# Side-chain substitutions in a minibinder against a DUF4242 protein

The target was a bacterial DUF4242 domain-containing protein.

Target sequence: MPRYVVERTFPDGLNVPMNEAGADAMGGVIMRNAEKGVTWVQSFVSADKKQSFCVYDAPSPEAIRATAQKNMLPVDKITEVRVLDPYFYR

Starting minibinder: SLSLKLRMALFQLAFNANMDMAEYGNDLAKVARKVRSSYRKSAKRFSGEDREIFSEFYERIMEAIREARSSRERRERLEEILDEFLN

The two are predicted to dock like this:
């Protein structure tokens, strides 16, 4: 399964409630992604919360864009990537 | 077609509205105050036609929040409104 990094910009900051309601909302995002074969791996969010770098395993960039639209999440750039993990170089 | 700044503002408001509805449920007064705050913050970046388009988008979202009868319907209506304005 190809891996991608998705860059997003949030002019006013990415705000997900840090409570049970926010966790439930993110569960919905995960489920909608999975319906298109898009598996969330992890995300990195800038300190000011205005940029995110979201990592997915997905069949294609088109699947990522379709799920982003359904989740009301912007997509600035999608880059196919490979993993370099220090663990595997020991 | 919409400018990149306006597109980003549409996404920001829709996403924030969805999170506000998820957090505050059917407390419509509180959801409305939170969405309006988000709108006012973003709207400062626009004037003229762009401001008019963003204002129309905001009013459509507020109407959807008032009229929808379930959390699923609210999210679906936000998604539809966003898609309409982006395309």
């Amino acid at each position: 399964m190809p891996r991608y990094v998705v860059e997003r910009t949030f002019p006013d900051g990415l705000n997900v409630p840090m409570n049970e309601a926010g966790a439930d909302a993110m569960g919905g995002v995960i489920m909608r992604n999975a319906e298109k074969g898009v598996t969330w791996v992890q995300s990195f969010v800038s300190a000011d919360k205005k940029q995110s770098f979201c990592v997915y395993d997905a069949p294609s960039p088109e699947a990522i864009r379709a799920t982003a639209q359904k989740n009301m999440l912007p997509v600035d750039k999608i880059t196919e990537v490979r993993v370099l993990d220090p663990y595997f170089y020991r | 077609s919409l400018s990149l700044k306006l597109r980003m503002a549409l996404f920001q408001l829709a996403f924030n509205a969805n999170m506000d509805m998820a957090e505050y449920g059917n407390d419509l007064a509180k959801v409305a105050r939170k969405v309006r705050s988000s709108y006012r913050k973003s709207a400062k970046r626009f004037s003229g036609e762009d401001r008019e388009i963003f204002s129309e988008f905001y009013e459509r979202i507020m109407e959807a929040i008032r009229e929808a009868r379930s959390s699923r319907e609210r999210r679906e209506r936000l998604e539809e409104i966003l898609d309409e304005f982006l395309n």

All structures and outcomes were computed rather than measured, with each effect judged by comparing predicted interfaces.

## F11V, A22L and R45N

The variant combining F11V, A22L and R45N scored far below the starting design. On binder helix 1, Phe11 had rested against target Met72, Leu73 and Pro74, while Ala22 only grazed target Ala21 and Ala25. Binder Arg45, on helix 2, had formed a salt bridge with target Asp12 and a hydrogen bond to the backbone of target Pro11. The variant could not be placed reliably, so lost packing, lost charge pairing and crowding by leucine all remained possible causes.

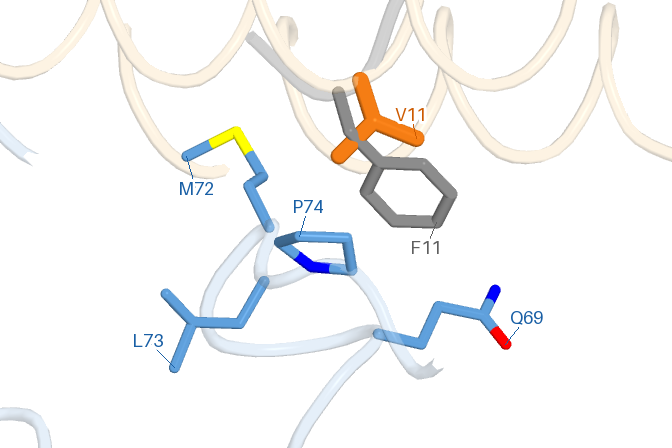
F11V beside target Met72, Leu73 and Pro74, with the old side chain in gray, the new one in orange and target residues in blue. Only one of the repeated predictions is pictured each time, with dashes for its possible hydrogen bonds; only those that persist from model to model count as bonds in the text.

## Q12H and E23T

With Q12H and E23T, the binder was predicted to bind far more weakly. Its Gln12 had lain along the target's Phe10–Gly13 loop, hydrogen bonding to the backbone of Asp12 and Gly13. Binder Glu23 had touched target Pro17 and hydrogen bonded to target Asn19. No dependable complex emerged, perhaps because a rigid imidazole or a short threonine could not reproduce those bonds.

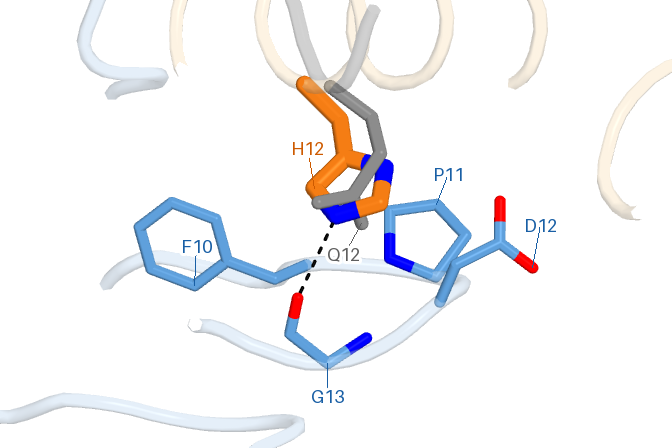
Q12H with target Phe10, Pro11, Asp12 and Gly13.

## K41Y and R75A

Together, K41Y and R75A scored far below the running best. Binder Tyr41 touched target Asp12 as lysine had, but without a complementary charge. On helix 4, replacing binder Arg75 removed a like charge near target Arg32 but also the packing against it, and the alanine only brushed target Met72. Binder Arg45 lost its packing against target Pro11 too. These losses apparently outweighed any relief of repulsion.

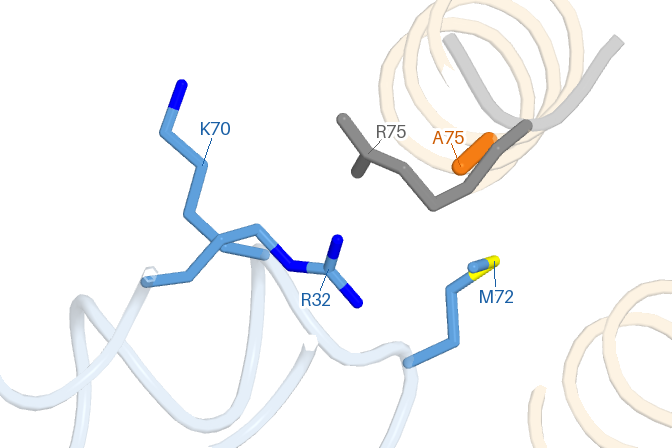
R75A with target Arg32, Lys70 and Met72.

## Q12Y and E23V

Much weaker binding was predicted for Q12Y with E23V, and the binder's placement was uncertain. Valine could not supply the hydrogen bond that binder Glu23 had made to target Asn19, and tyrosine may have been too bulky to follow binder Gln12 along the target loop. Since the same positions changed together again, their contributions could not be separated.

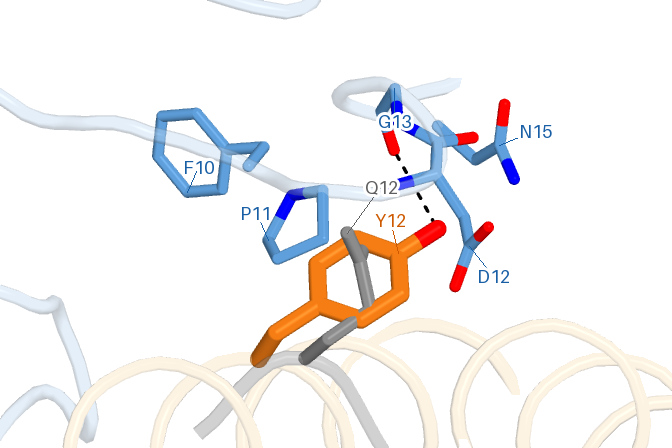
Q12Y near target Phe10 through Gly13 and Asn15.

## K41S and L82W

The K41S and L82W variant scored far below the running best. Binder Lys41 had lain against target Asp12, and binder Leu82, on helix 4, against target Met72. Serine gave up reach and charge, while tryptophan may have crowded the methionine, although no trustworthy structure was available to show it.

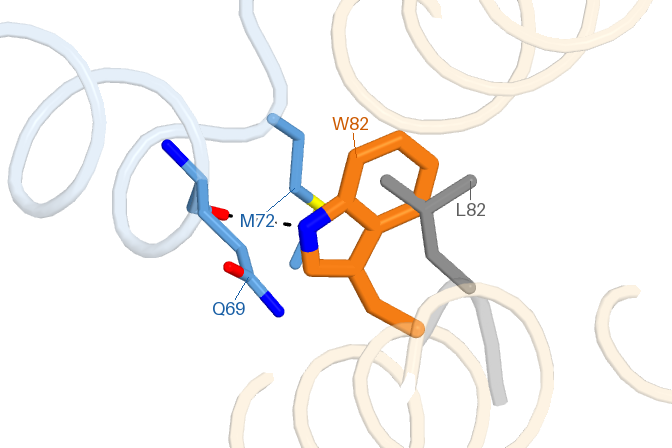
L82W with target Gln69 and Met72.

## E23D and D83S

Substituting E23D and D83S gave a variant predicted to bind more weakly. Binder Asp23 kept glutamate's contact with target Pro17 and its hydrogen bond to target Asn19. On helix 4, binder Ser83 gained a hydrogen bond to target Gln69, which aspartate had scarcely reached. The contacts did not explain the decline.

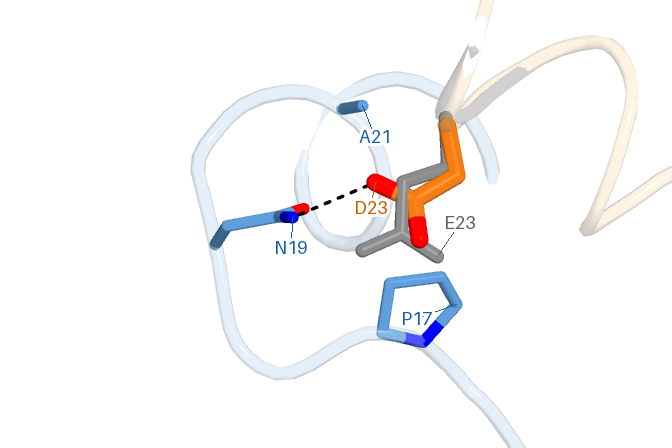
E23D with target Pro17, Asn19 and Ala21.

## M19Y and R45P

M19Y paired with R45P scored far below the running best and yielded no convincing complex. The flexible binder Met19 had fitted against target Val16, Pro17 and Ala25, a nonpolar patch that might not accept a rigid ring. Proline at binder position 45 removed the partner of target Asp12 and, lacking a backbone amide hydrogen, may also have distorted helix 2.

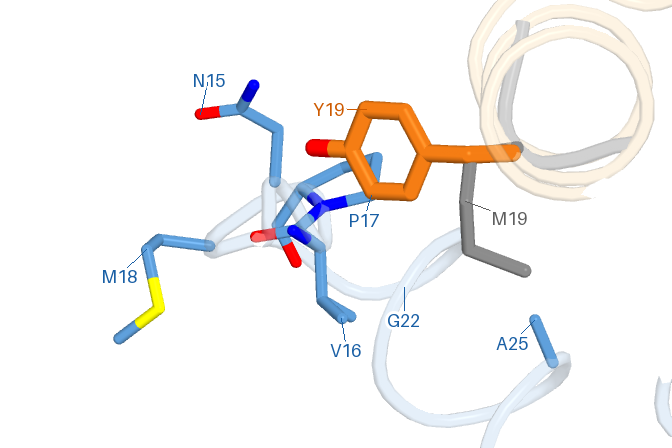
M19Y laid onto the earlier design's pose, with target Val16, Pro17 and Ala25.

## F15Y and A22P

A binder carrying F15Y and A22P was predicted to bind much more weakly. Its Phe15 had nestled among target Leu14, Val16 and Leu73, where an added hydroxyl could be costly to bury. Proline in place of binder Ala22 could equally have disrupted helix 1. The modelled arrangement was too uncertain to distinguish these explanations.

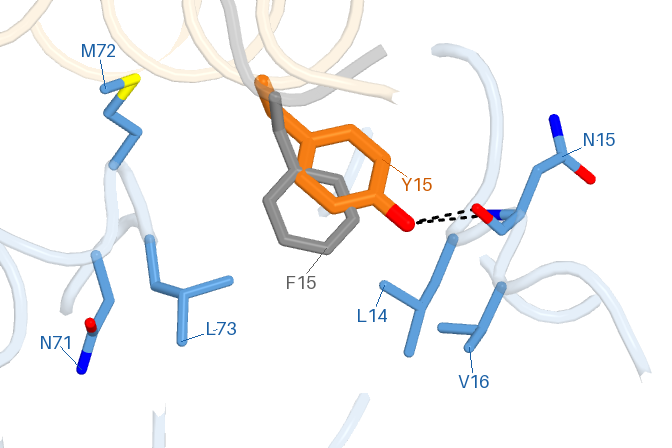
F15Y among target Leu14, Val16, Met72 and Leu73.

## A22V and E23Y

The combination of A22V and E23Y scored far below the running best, with no well-defined binding mode. Binder Ala22 had sat lightly against target Ala21 and Ala25, and valine is both bulkier and less suited to a helix. Tyrosine may meanwhile have forfeited the hydrogen bond between binder Glu23 and target Asn19.

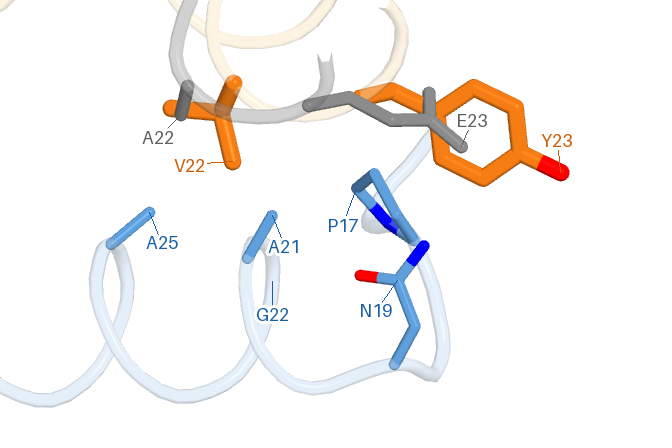
E23Y and A22V with target Pro17, Asn19, Ala21 and Ala25.

## F15E and D83S

Predicted binding was far weaker after F15E and D83S, and the variant found no reliable position on the target. Replacing binder Phe15 with a carboxylate probably suited the hydrophobic target Leu14, Val16 and Leu73 poorly. Binder Asp83 had only skimmed target Gln69, though a cost from serine could not be excluded.

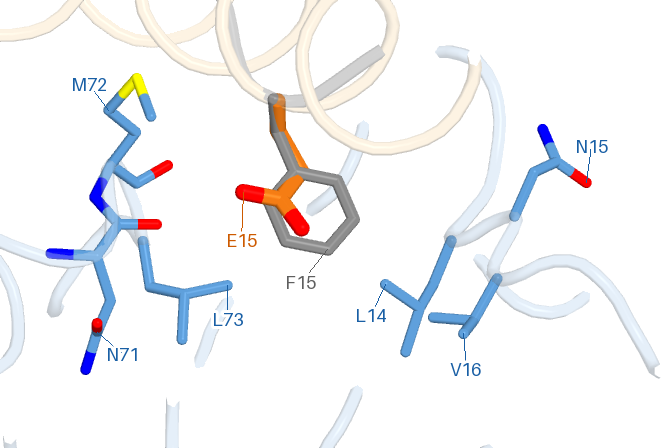
F15E superimposed on the earlier design's pose, with target Leu14, Val16 and Leu73.

## R45E and L78K

R45E with L78K scored far below the running best. One substitution put a negative charge where binder Arg45 had paired with target Asp12, and the other put a positive charge where binder Leu78 had packed against target Met72. Either mismatch could plausibly explain the absence of a credible complex.

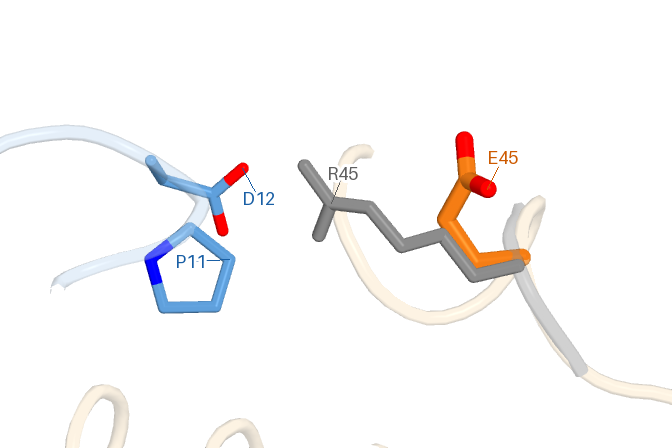
R45E laid onto the earlier design's pose, with target Pro11 and Asp12.

## N18Q and L82K

The N18Q and L82K variant was predicted to bind far more weakly, and its orientation remained unresolved. Binder Asn18 and Leu82 had met target Met72 from helices 1 and 4, respectively. A longer amide may have crowded that methionine, or lysine may have given it a poorer nonpolar partner.

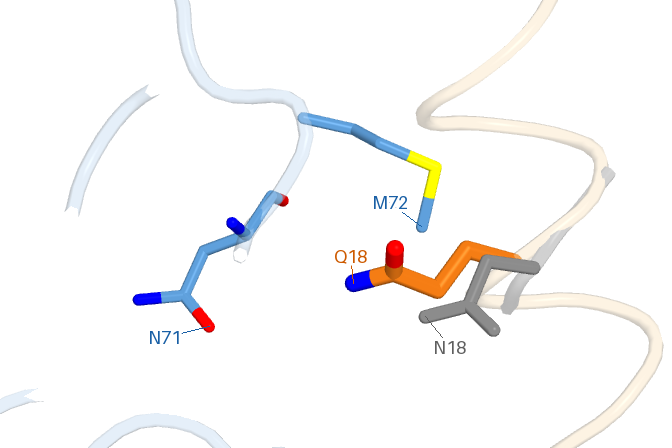
N18Q superimposed on the earlier design's pose, with target Asn71 and Met72.

## M8N and D83I

M8N combined with D83I scored above the starting design and became the running best. On helix 1, binder Asn8 kept methionine's contact with target Pro11 but lost that with target Thr9. Binder Ile83 packed against target Gln69, which aspartate had hardly touched. This added packing was a plausible source of the gain, although neither substitution was tested alone.

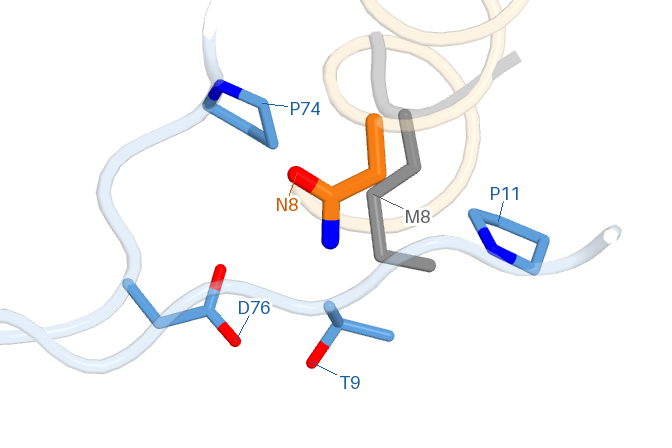
M8N with target Thr9, Pro11, Pro74 and Asp76.

## M19V and R77K

Adding M19V and R77K produced a variant that scored far below the new running best. Binder Val19 still reached target Pro17 but lost methionine's contacts with target Val16 and Ala25. Neither arginine nor lysine at binder position 77, on helix 4, engaged the target steadily, so the shortened side chain at 19 was the likelier cause.

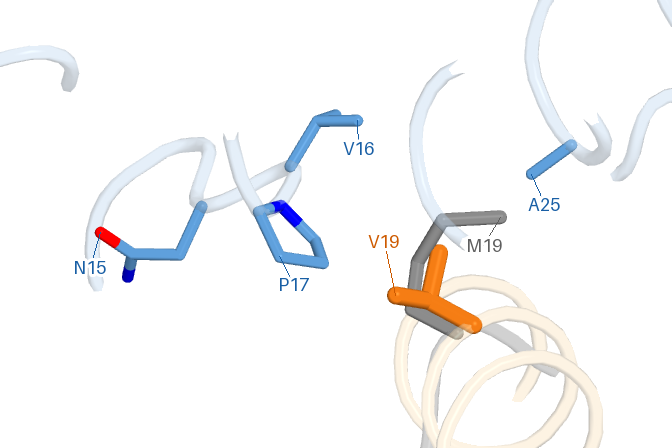
M19V with target Val16, Pro17 and Ala25.

## F15T and N18Q

With F15T and N18Q, much weaker binding was predicted, and the binder could not be positioned with confidence. Threonine was probably too small to replace binder Phe15 against target Leu14, Val16 and Leu73. Binder Asn18 now only grazed target Met72, but lengthening it may also have contributed.

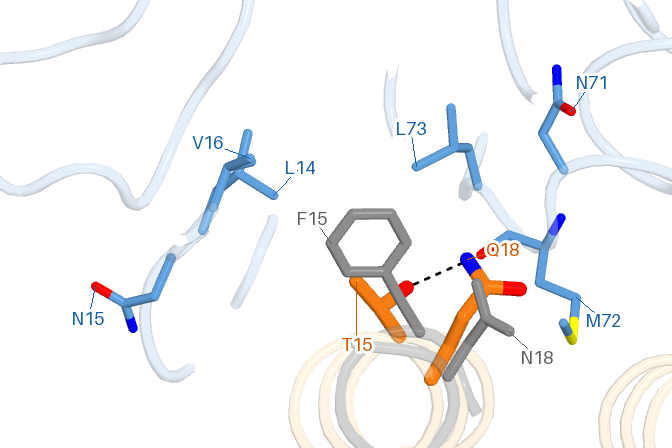
F15T and N18Q with target Leu14, Val16, Met72 and Leu73.

## N18S and R77K

The N18S and R77K variant was predicted to bind more tightly, and both substitutions were carried forward. Binder Ser18 touched target Met72 as lightly as asparagine had, and binder Lys77 made no lasting contact. Binder Phe15, however, gained packing against that methionine. The smaller serine may have made room for this, though its effect was not isolated.

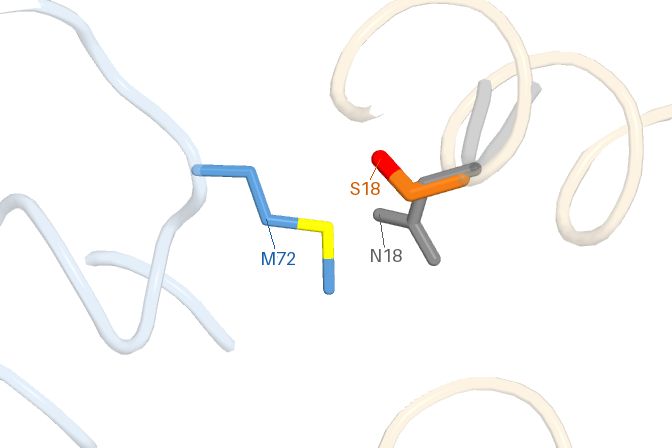
N18S beside target Met72.

## N8H, M21F and R72S

Together, N8H, M21F and R72S scored above the running best and were retained. Binder His8 kept the contact with target Pro11, restored packing against target Thr9 and hydrogen bonded to target Asp76, consistent with a ring offering both a flat surface and polar nitrogens. Binder positions 21 and 72 had no steady target contact before or after. Elsewhere, binder Ala22 and Glu23 gained packing against target Ala25 and Ala21, respectively, and binder Ser42 regained a hydrogen bond to target Asp12. Histidine offered the most direct explanation, but indirect help from the other two substitutions remained possible.

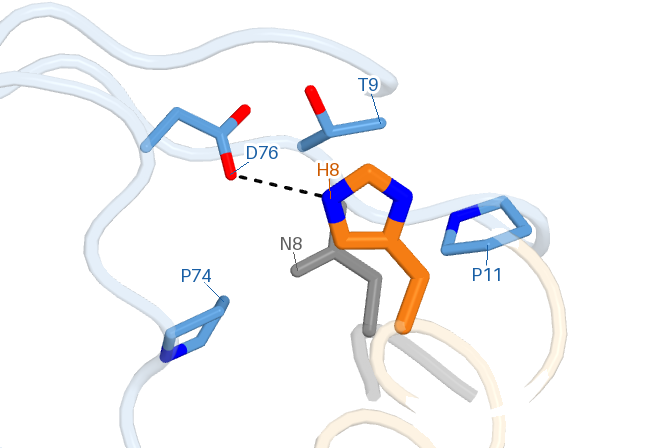
N8H with target Thr9, Pro11, Pro74 and Asp76.

## The resulting design

The overall best carried M8H, N18S, M21F, R72S, R77K and D83I relative to the start. It scored far above the starting design, and its interface was predicted with confidence.

Final sequence: SLSLKLRHALFQLAFNASMDFAEYGNDLAKVARKVRSSYRKSAKRFSGEDREIFSEFYERIMEAIREARSSSERREKLEEILIEFLN

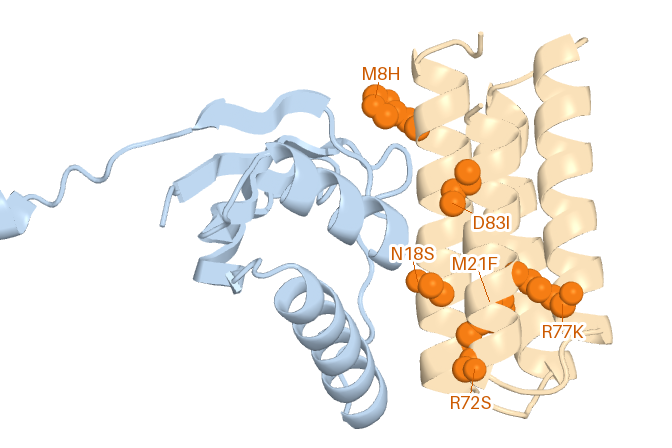
The whole final complex, with the target in pale blue, the binder in pale orange and side chains that differ from the start as orange spheres.

## What the target wanted from a binder

The predictions favored a hydrophobic center. Binder Phe11 and Phe15 covered target Leu14, Val16 and Met72–Pro74, while the long binder Met19 spanned target Val16, Pro17 and Ala25. Binder Ala14, Leu78 and Leu82 gave target Met72 further nonpolar partners.

Around this center, the favored designs kept binder Gln12 for the target loop's backbone, binder Lys41, Ser42 and Arg45 for target Asp12, binder Glu23 for target Asn19, and binder Glu79 for target Lys70. Gains accompanied a hydrogen-bonding ring at binder position 8, a small side chain at 18 and a nonpolar one at 83.

The predictions disfavored variants that shortened or charged the central hydrophobic residues, put proline into helices, or replaced binder Gln12, Glu23, Lys41 or Arg45. Because substitutions always came in groups, each of these positional preferences remained an inference.